The target was a bacterial damage-inducible protein, or possibly one domain of it. Its site combined the N-terminal strand, a neighbouring stretch of sheet and the flanking helices.

Target sequence: MNLYYTTQFKKDYKKIKKQNKDLNKLQDVIDILFNNIELNPKHNDHPLSGEWKGHRDCHIEPDWILIYRRTSDELILERTGSHSDLFK

Starting antibody Fv: VH: EVQLVQSGAEVKKPGSSVKVSCKASGGTLSDSIVSWVRQAPGQGLEWMGGIIVVLERTNYAQKFQGRVTITADESTSTAYMELSSLRSEDTAVYYCARLDTSEEERKNSYWSWGQGTLVTVSS VL: NFMLTQPHSVSESPGKTVTISCTRSSGSIGKNSVYWYQQRPGSAPTTVIYRNNKRPSGVPDRFSGSIDSSSNSASLTISGLKTEDEADYYCQSSDNSPPSYVFGGGTKLTVL

In silico complex, binder last:
């Protein structure tokens, strides 16, 4: 599995860091996804539609979302943040 | 193309520490995984550890856990590897290598290597 | 952890084809990307194959990489062999839990 992230994900990550969020929670989810392990149901991992077709949404916390894509050999981190910030 | 330039050769005494730098140019360090790899004289390549720069996430080979510290400074585009409690068997050439993790460049992402830094540990 | 096993040395004549093997001791070779590096004496390694079978810009197309799941191995193939290809060659792969990289022991290629 090869890890990539977008320019917007980098900006989102810096914002989350400034908000003093527990970054270990995000990193743990990324590890699970990178190892192709099934997420615990509490993360509500599900596919997206519309402009995000081909992407998935999972919850780090109830209002902290990771938007990502995964292929057979790539994990691409697209966005992270609150629902209102990501789905305006 | 990102280029990596490492700090110069060092001679160290047993029990001391060394800190090797790896400066990236032609790109941002935030788009990088940086690995540190050493090669003892006449030997193969040995992975020591690495850092996913944007996440500030480090991973170390078990052999070096507790002796190695890898850091990155995005403002100077420089990664560092510090190895403590040096022994004569730590005499090696130390390489940094960088992988581009940007989504835009993922189809062309491969390891680029620094020139190497000789660290000699002798009494 | 796992090991990557390479032949210690291989040799072949100019213009011929050589294949260098890289066998993974545990876990599937196909689960993680395989990289190949060329190292000439006194020089840093350079990437000649990435993500199993891809070439960096500037690497000749006579270099190719492949994966064989049945033997749990990767291969570097160099066709049209030139004297400038004489070097040490390393394969590299990884694990995810914990994230770590492993190099093969290296193969000395001699072009006779």
């Amino acid at each position: 599995m090869n890890l990539y992230y977008t320019t917007q994900f980098k900006k989102d990550y810096k914002k989350i860091k400034k908000q003093n969020k527990d970054l270990n929670k995000l990193q743990d989810v990324i590890d699970i996804l990178f190892n192709n392990i099934e997420l615990n149901p509490k993360h509500n991992d599900h596919p997206l539609s519309g402009e995000w077709k081909g992407h998935r949404d999972c919850h780090i916390e109830p209002d902290w979302i990771l938007i990502y894509r995964r292929t057979s050999d790539e994990l691409i981190l697209e966005r992270t943040g609150s629902h209102s910030d990501l789905f305006k | 193309e990102v280029q990596l330039v490492q700090s110069g050769a060092e001679v160290k005494k047993p029990g001391s520490s060394v800190k090797v730098s790896c400066k990236a140019s032609g790109g941002t360090l935030s788009d990088s995984i940086v690995s540190w790899v050493r090669q003892a004289p006449g030997q193969g390549l040995e992975w020591m550890g690495g850092i996913i720069v944007v996440l500030e996430r480090t991973n170390y080979a078990q052999k070096f856990q507790g002796r190695v510290t890898i850091t990155a400074d995005e403002s100077t585009s420089t990664a560092y590897m510090e190895l403590s409690s040096l022994r004569s068997e730590d005499t090696a050439v130390y390489y940094c290598a960088r992988l581009d993790t940007s989504e835009e460049e993922r189809k062309n992402s491969y390891w680029s290597w620094g020139q190497g830094t000789l660290v000699t540990v002798s009494s | 952890n796992f090991m990557l096993t390479q032949p210690h040395s291989v040799s072949e004549s100019p213009g011929k084809t050589v294949t260098i093997s890289c066998t993974r001791s545990s876990g599937s070779i196909g689960k993680n990307s395989v990289y190949w590096y060329q190292q000439r004496p006194g020089s840093a390694p350079t990437t000649v194959i990435y993500r199993n079978n891809k070439r960096p810009s500037g690497v000749p197309d006579r270099f190719s990489g492949s994966i064989d799941s049945s033997s749990n191995s990767a291969s570097l193939t160099i066709s049209g062999l030139k004297t400038e290809d004489e070097a040490d060659y390393y394969c590299q792969s990884s694990d995810n839990s914990p994230p770590s990289y492993v190099f093969g022991g290296g193969t000395k290629l001699t072009v006779l």

All structures and binding effects described here were predicted by computation, and none was measured. Numbering ran sequentially along each chain.

In the starting design, the first lead, CDR-H3 paired its backbone with target Tyr5. The other heavy-chain loops reached target Lys10, Tyr13, Lys17 and Asp31, while the light chain met target Asn2, Phe34, Asn35, Asp73 and Glu74.

With heavy-chain V54G + R106Y + light-chain Y35L, the complex was predicted to form far less readily than with the starting design. Heavy-chain Val54 had rested against target Tyr5 and Lys10, and heavy-chain Arg106 had formed a salt bridge with target Glu74. No reliable pose emerged, so lost packing and charge were only inferred causes.

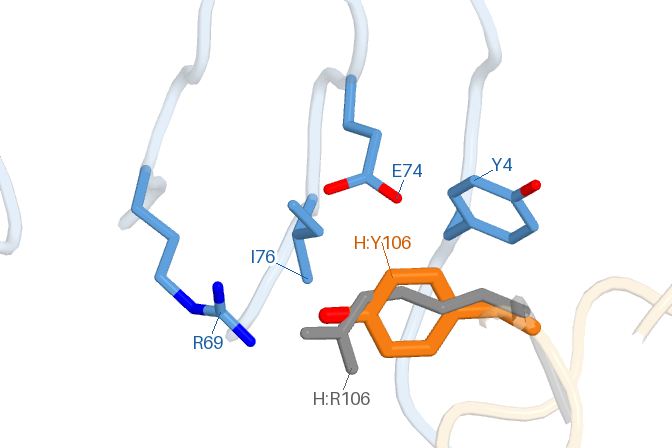
Heavy-chain R106Y, with the old side chain gray, the new one orange, and target Tyr4, Arg69, Glu74 and Ile76 blue. Here and below, any dashes link polar atoms that lie close in one sampled model; the text follows the consensus of the predictions, so the two can differ.

The predicted affinity conferred by heavy-chain S30W + T101F + light-chain N96Q trailed that of the current lead by a wide margin. The original residues had hydrogen-bonded to target Lys10, Tyr5 and Asn35, respectively. Their larger replacements may have crowded the interface, though the variant could not be placed with confidence.

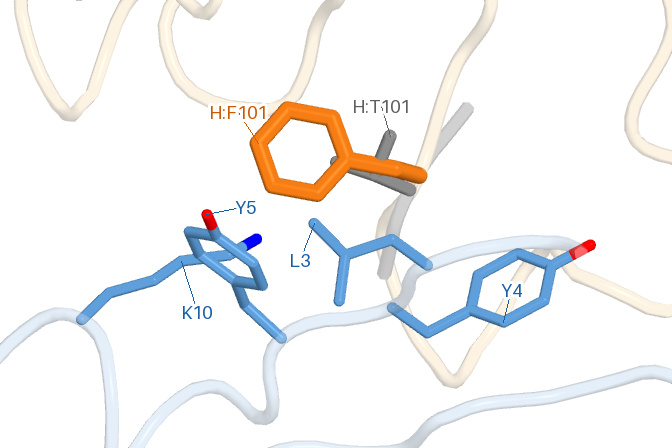
Heavy-chain T101F beside target Leu3, Tyr4, Tyr5 and Lys10.

The computed outcome for heavy-chain D31R + T101D + light-chain S33Q, against the current lead, was a large loss. Arginine replaced an acid that had paired with target Lys10, and aspartate replaced a threonine lying against target Tyr5. Repulsion and a buried charge were plausible costs, but the pose was too uncertain to tell.

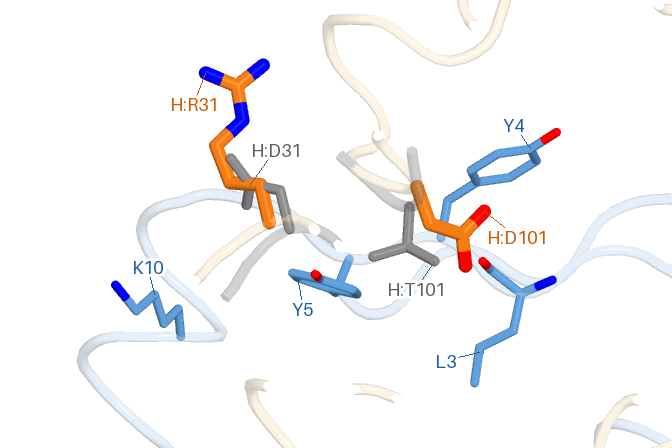
Heavy-chain T101D and D31R with target Tyr4, Tyr5 and Lys10.

With heavy-chain L55H + R106Y + light-chain N96W in place, modelled binding was much weaker than for the current lead. The old side chains had engaged target Tyr13, Glu74 and Asn35, respectively, so separate parts of the interface were altered at once. No dependable structure showed which mattered.

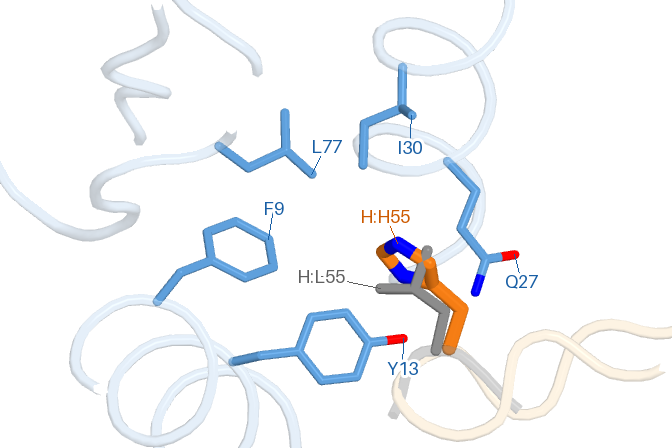
Heavy-chain L55H laid onto the earlier design's pose, near target Phe9, Tyr13, Gln27 and Ile30.

Predicted binding placed heavy-chain I52D + V53L + light-chain S33Y above the current lead. Heavy-chain Asp52 lay against target Tyr5 and hydrogen-bonded to it, where isoleucine had only grazed it, while heavy-chain Leu53 made no steady contact. Light-chain Tyr33 exchanged serine's hydrogen bond to target Asn2 for one to Glu74, and its ring covered target Asn2, Asp73 and Glu74. Either pairing of surface contact with a hydrogen bond could have helped. All three changes were carried forward.

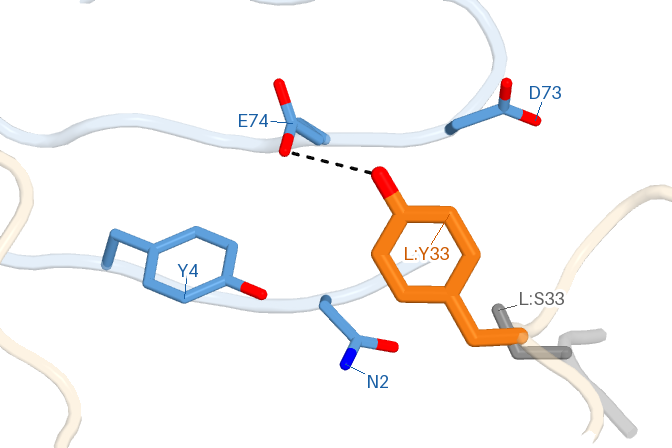
Light-chain S33Y among target Asn2, Tyr4, Asp73 and Glu74.

After heavy-chain D52V + T101L + light-chain Y33N, the complex was expected to form far less readily. Heavy-chain Val52 lost hold of target Tyr5, and light-chain Asn33 offered only a hydrogen bond to target Asn2. Heavy-chain Leu101 kept threonine's contacts, which pointed toward the other two changes.

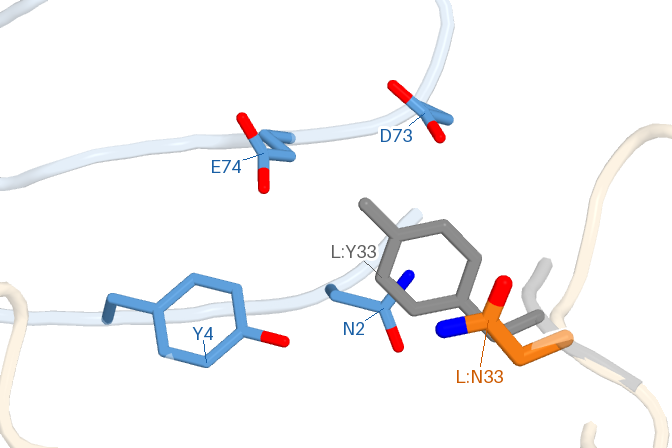
Light-chain Y33N with target Asn2, Tyr4, Asp73 and Glu74.

The modelled affinity of heavy-chain T101I + R106N + light-chain N96A fell far short of the current lead's. Heavy-chain Ile101 preserved the contacts with target Tyr5, but the short, neutral heavy-chain Asn106 lost target Glu74 and Ile76. Light-chain Ala96 gave up most contact with target Phe34 and Asn35. These shortened side chains seemed the likelier causes.

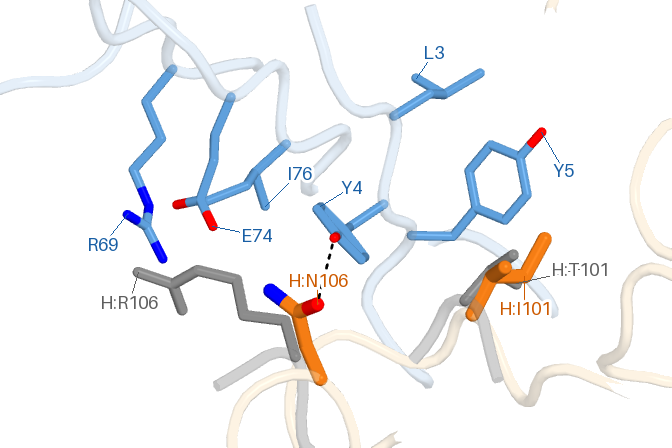
Heavy-chain R106N and T101I near target Tyr4, Tyr5, Glu74 and Ile76.

For heavy-chain R57P + R106Y + light-chain N96T, the predicted outcome was a large loss relative to the current lead. The arginines had formed salt bridges with target Asp31 and Glu74, which neither replacement could supply. Proline may also have distorted CDR-H2, although no trustworthy pose was obtained.

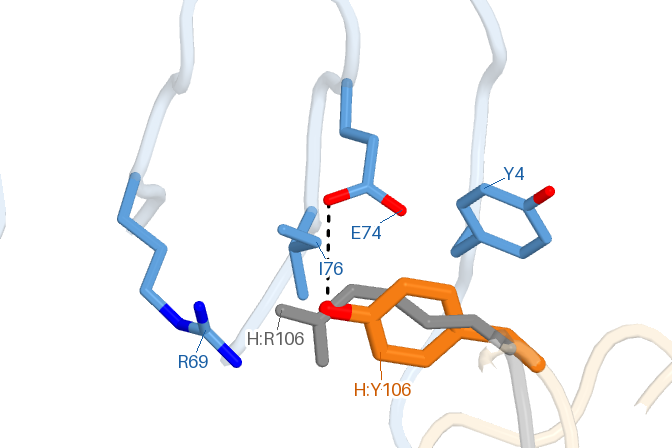
Heavy-chain R106Y beside target Tyr4, Arg69, Glu74 and Ile76.

With heavy-chain D31W + L55Y + E104L, computed binding was much weaker than for the current lead. Tryptophan lay against target Lys10 and Tyr13 without the former salt bridge, and tyrosine left target Tyr13 for Leu3, Gln27 and Ile30. Heavy-chain Leu104 lost the hydrogen bonds to target Thr7. The added aromatic surface apparently did not repay the polar losses.

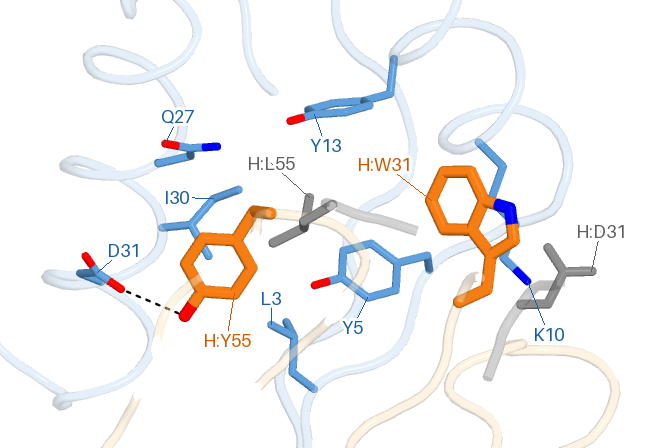
Heavy-chain L55Y and D31W with target Tyr5, Lys10, Tyr13, Gln27 and Ile30.

The prediction put heavy-chain E103L + light-chain Y33R + N96M below the current lead. Heavy-chain Leu103 retained backbone pairing with target Tyr5 but lost the salt bridge to target Arg69, a plausible cost. Light-chain Arg33 paired with target Asp73 while giving up Asn2 and Glu74, and light-chain Met96 kept only packing against target Phe34.

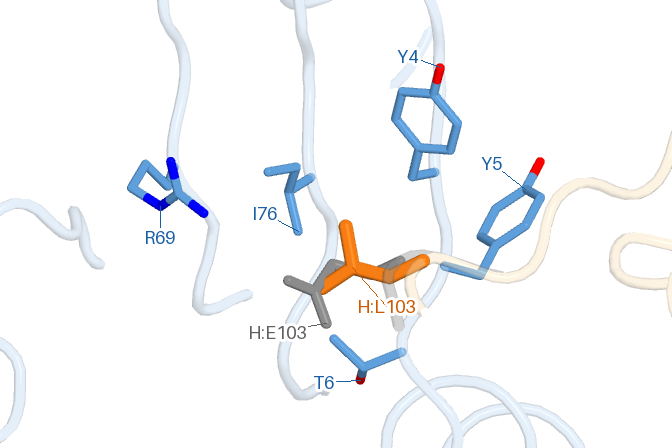
Heavy-chain E103L near target Tyr5, Thr6, Arg69 and Ile76.

Given heavy-chain D31Y + V54M + R57H, the complex was predicted to form less readily. Methionine extended valine's contacts to target Phe9 and Tyr13, but the other changes removed salt bridges to target Lys10 and Asp31. Those losses may have outweighed any benefit from the extra packing.

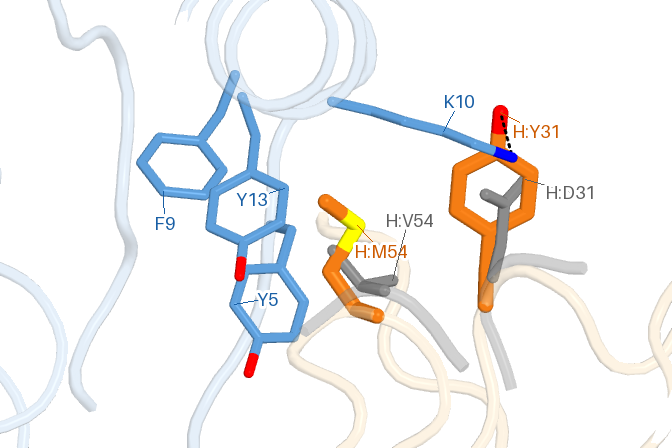
Heavy-chain V54M and D31Y beside target Tyr5, Phe9, Lys10 and Tyr13.

The computed affinity conferred by heavy-chain R106K + light-chain Y33R + R51N roughly equalled that of the current lead. Heavy-chain Lys106 preserved the salt bridge to target Glu74. Light-chain Asn51 traded its predecessor's bridge for a hydrogen bond to target Asn2, while light-chain Arg33 gained a bridge to target Asp73. This acidic patch seemed to tolerate rearranged positive charges, but the changes were not kept.

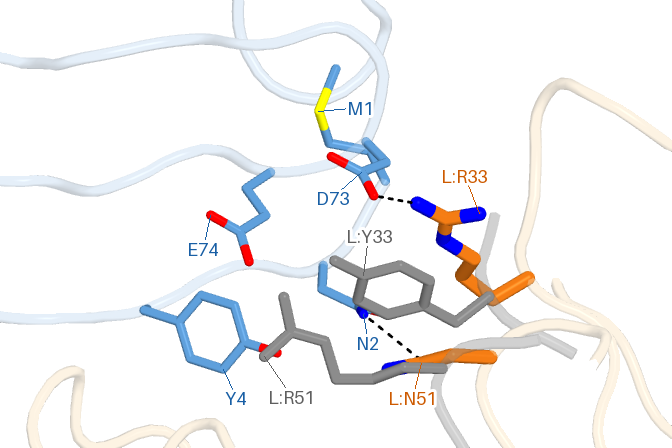
Light-chain Y33R and R51N with target Asn2, Asp73 and Glu74.

The modelled outcome for heavy-chain D100T + T101S + light-chain K31D was a loss against the current lead. All three positions kept their contacts, and only a hydrogen bond from light-chain Asn96 to the backbone of target Phe34 disappeared. The contacts did not clearly explain the result.

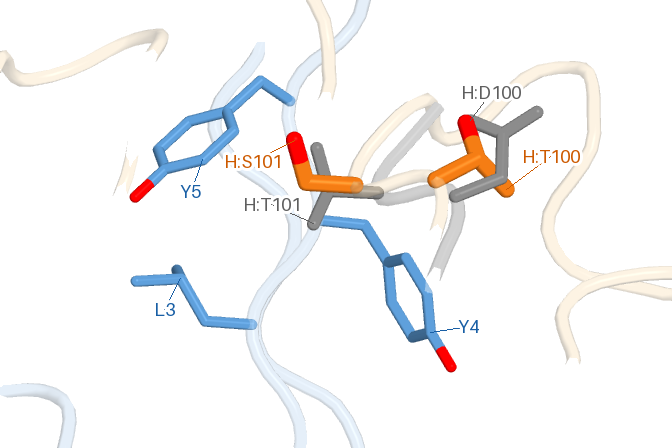
Heavy-chain T101S and D100T along target Leu3, Tyr4 and Tyr5.

With heavy-chain L55G + E103R + light-chain R51K in place, predicted binding was far weaker than for the current lead. Glycine removed a side chain that had rested on target Tyr5 and Tyr13, and heavy-chain Arg103 reversed the charge facing target Arg69. Both were plausible causes, though no reliable pose supported either.

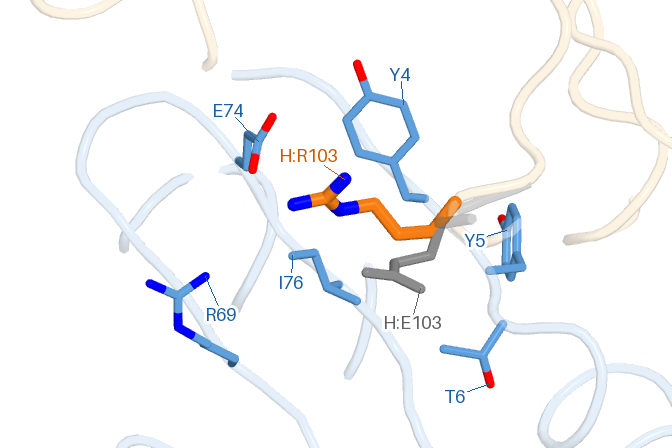
Heavy-chain E103R near target Tyr5, Arg69, Glu74 and Ile76.

Computed binding placed heavy-chain E56G + R106L + light-chain Y33H far below the current lead. The heavy-chain changes removed salt bridges to target Lys17 and Glu74. Light-chain His33 hydrogen-bonded to target Asn2 and Asp73 but also let go of Glu74. Heavy-chain Glu103 lost packing as well, suggesting a looser CDR-H3.

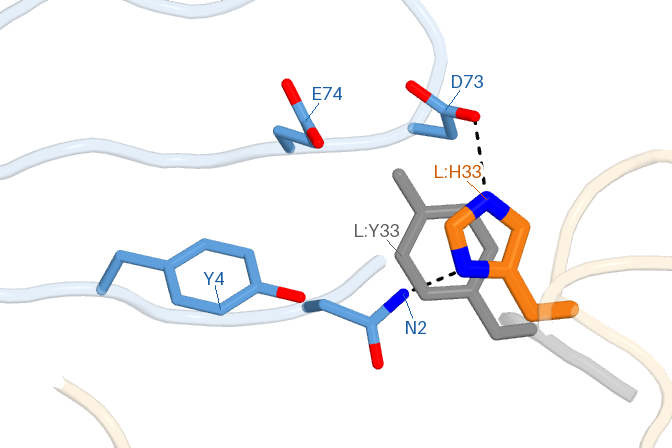
Light-chain Y33H among target Asn2, Tyr4, Asp73 and Glu74.

After heavy-chain T101I + light-chain D95G + S100G, the complex was expected to form more readily. Isoleucine kept the backbone pairing and packing with target Tyr5, perhaps suiting the ring better as a branched but nonpolar counterpart of threonine. The glycines replaced residues without steady target contacts and may have relaxed CDR-L3. The contacts did not single out a cause, and all three changes were carried forward.

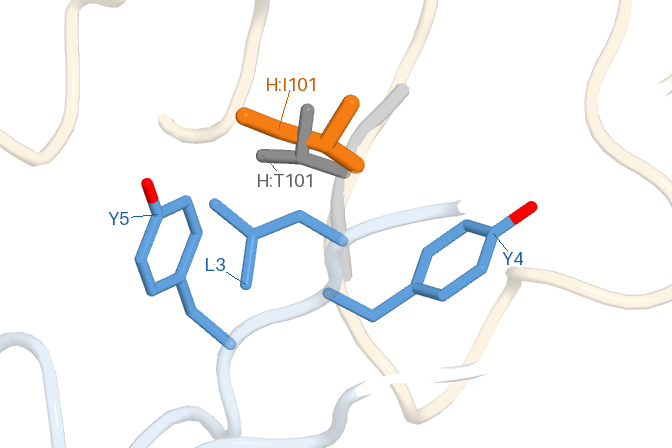
Heavy-chain T101I along target Leu3, Tyr4 and Tyr5.

The predicted affinity of heavy-chain I101L + R106E + light-chain K31F lagged far behind the current lead's. Leucine and phenylalanine maintained backbone pairing with target Tyr5 and Met1, respectively. Heavy-chain Glu106, however, lost all of arginine's steady contacts, plausibly because target Glu74 now repelled it.

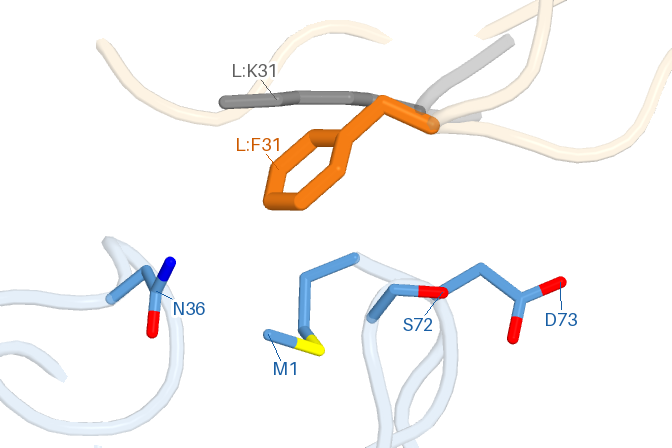
Light-chain K31F near target Met1, Asn36, Ser72 and Asp73.

The computed outcome for heavy-chain D31T + light-chain G30S + S97T, compared with the current lead, was a gain. Heavy-chain Thr31 gave up the salt bridge to target Lys10, which instead engaged heavy-chain framework Glu74 and the backbone of heavy-chain Leu53. Both light-chain positions only brushed the target before and after. The lysine's new partners may have accounted for the gain, and all three changes were kept.

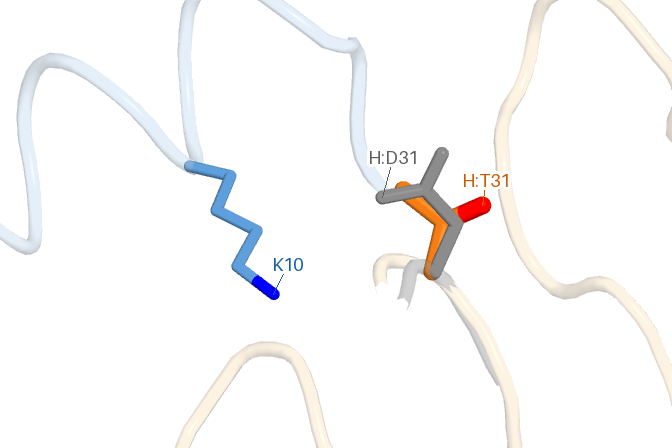
Heavy-chain D31T beside target Lys10.

That variant was the best overall, with predicted binding far better than the start. It carried heavy-chain D31T + I52D + V53L + T101I and light-chain G30S + S33Y + D95G + S97T + S100G.

Final sequence: VH: EVQLVQSGAEVKKPGSSVKVSCKASGGTLSTSIVSWVRQAPGQGLEWMGGIDLVLERTNYAQKFQGRVTITADESTSTAYMELSSLRSEDTAVYYCARLDISEEERKNSYWSWGQGTLVTVSS VL: NFMLTQPHSVSESPGKTVTISCTRSSGSISKNYVYWYQQRPGSAPTTVIYRNNKRPSGVPDRFSGSIDSSSNSASLTISGLKTEDEADYYCQSSGNTPPGYVFGGGTKLTVL

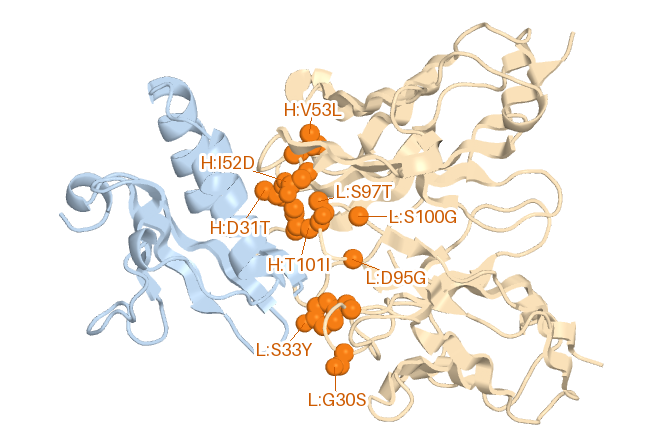
The final complex, with the target pale blue, the binder pale orange and side chains that differ from the start as orange spheres.

The predictions favored a binder built around target Tyr5, with backbone pairing from heavy-chain Ile101 and Glu103, a hydrogen bond from heavy-chain Asp52, and aliphatic packing from heavy-chain Val54 and Leu55. Around that core they favored complementary charges: acids at heavy-chain 56, 74 and 103 for target Lys17, Lys10 and Arg69, and long basic side chains at heavy-chain 57 and 106 for target Asp31 and Glu74. Light-chain Tyr33 and Arg51 reinforced the hold on target Glu74, while polar heavy-chain Glu104 and light-chain Asn96 met target Thr7 and Asn35.

Because changes came in groups, these preferences remained inferences. The most consistent warning concerned heavy-chain 106, where every neutral or acidic replacement accompanied a large predicted loss and only lysine appeared in a variant that held level. The predictions also argued against glycine at heavy-chain 54 to 56, removing the acid at heavy-chain 103, and trading polar contacts for bulk alone.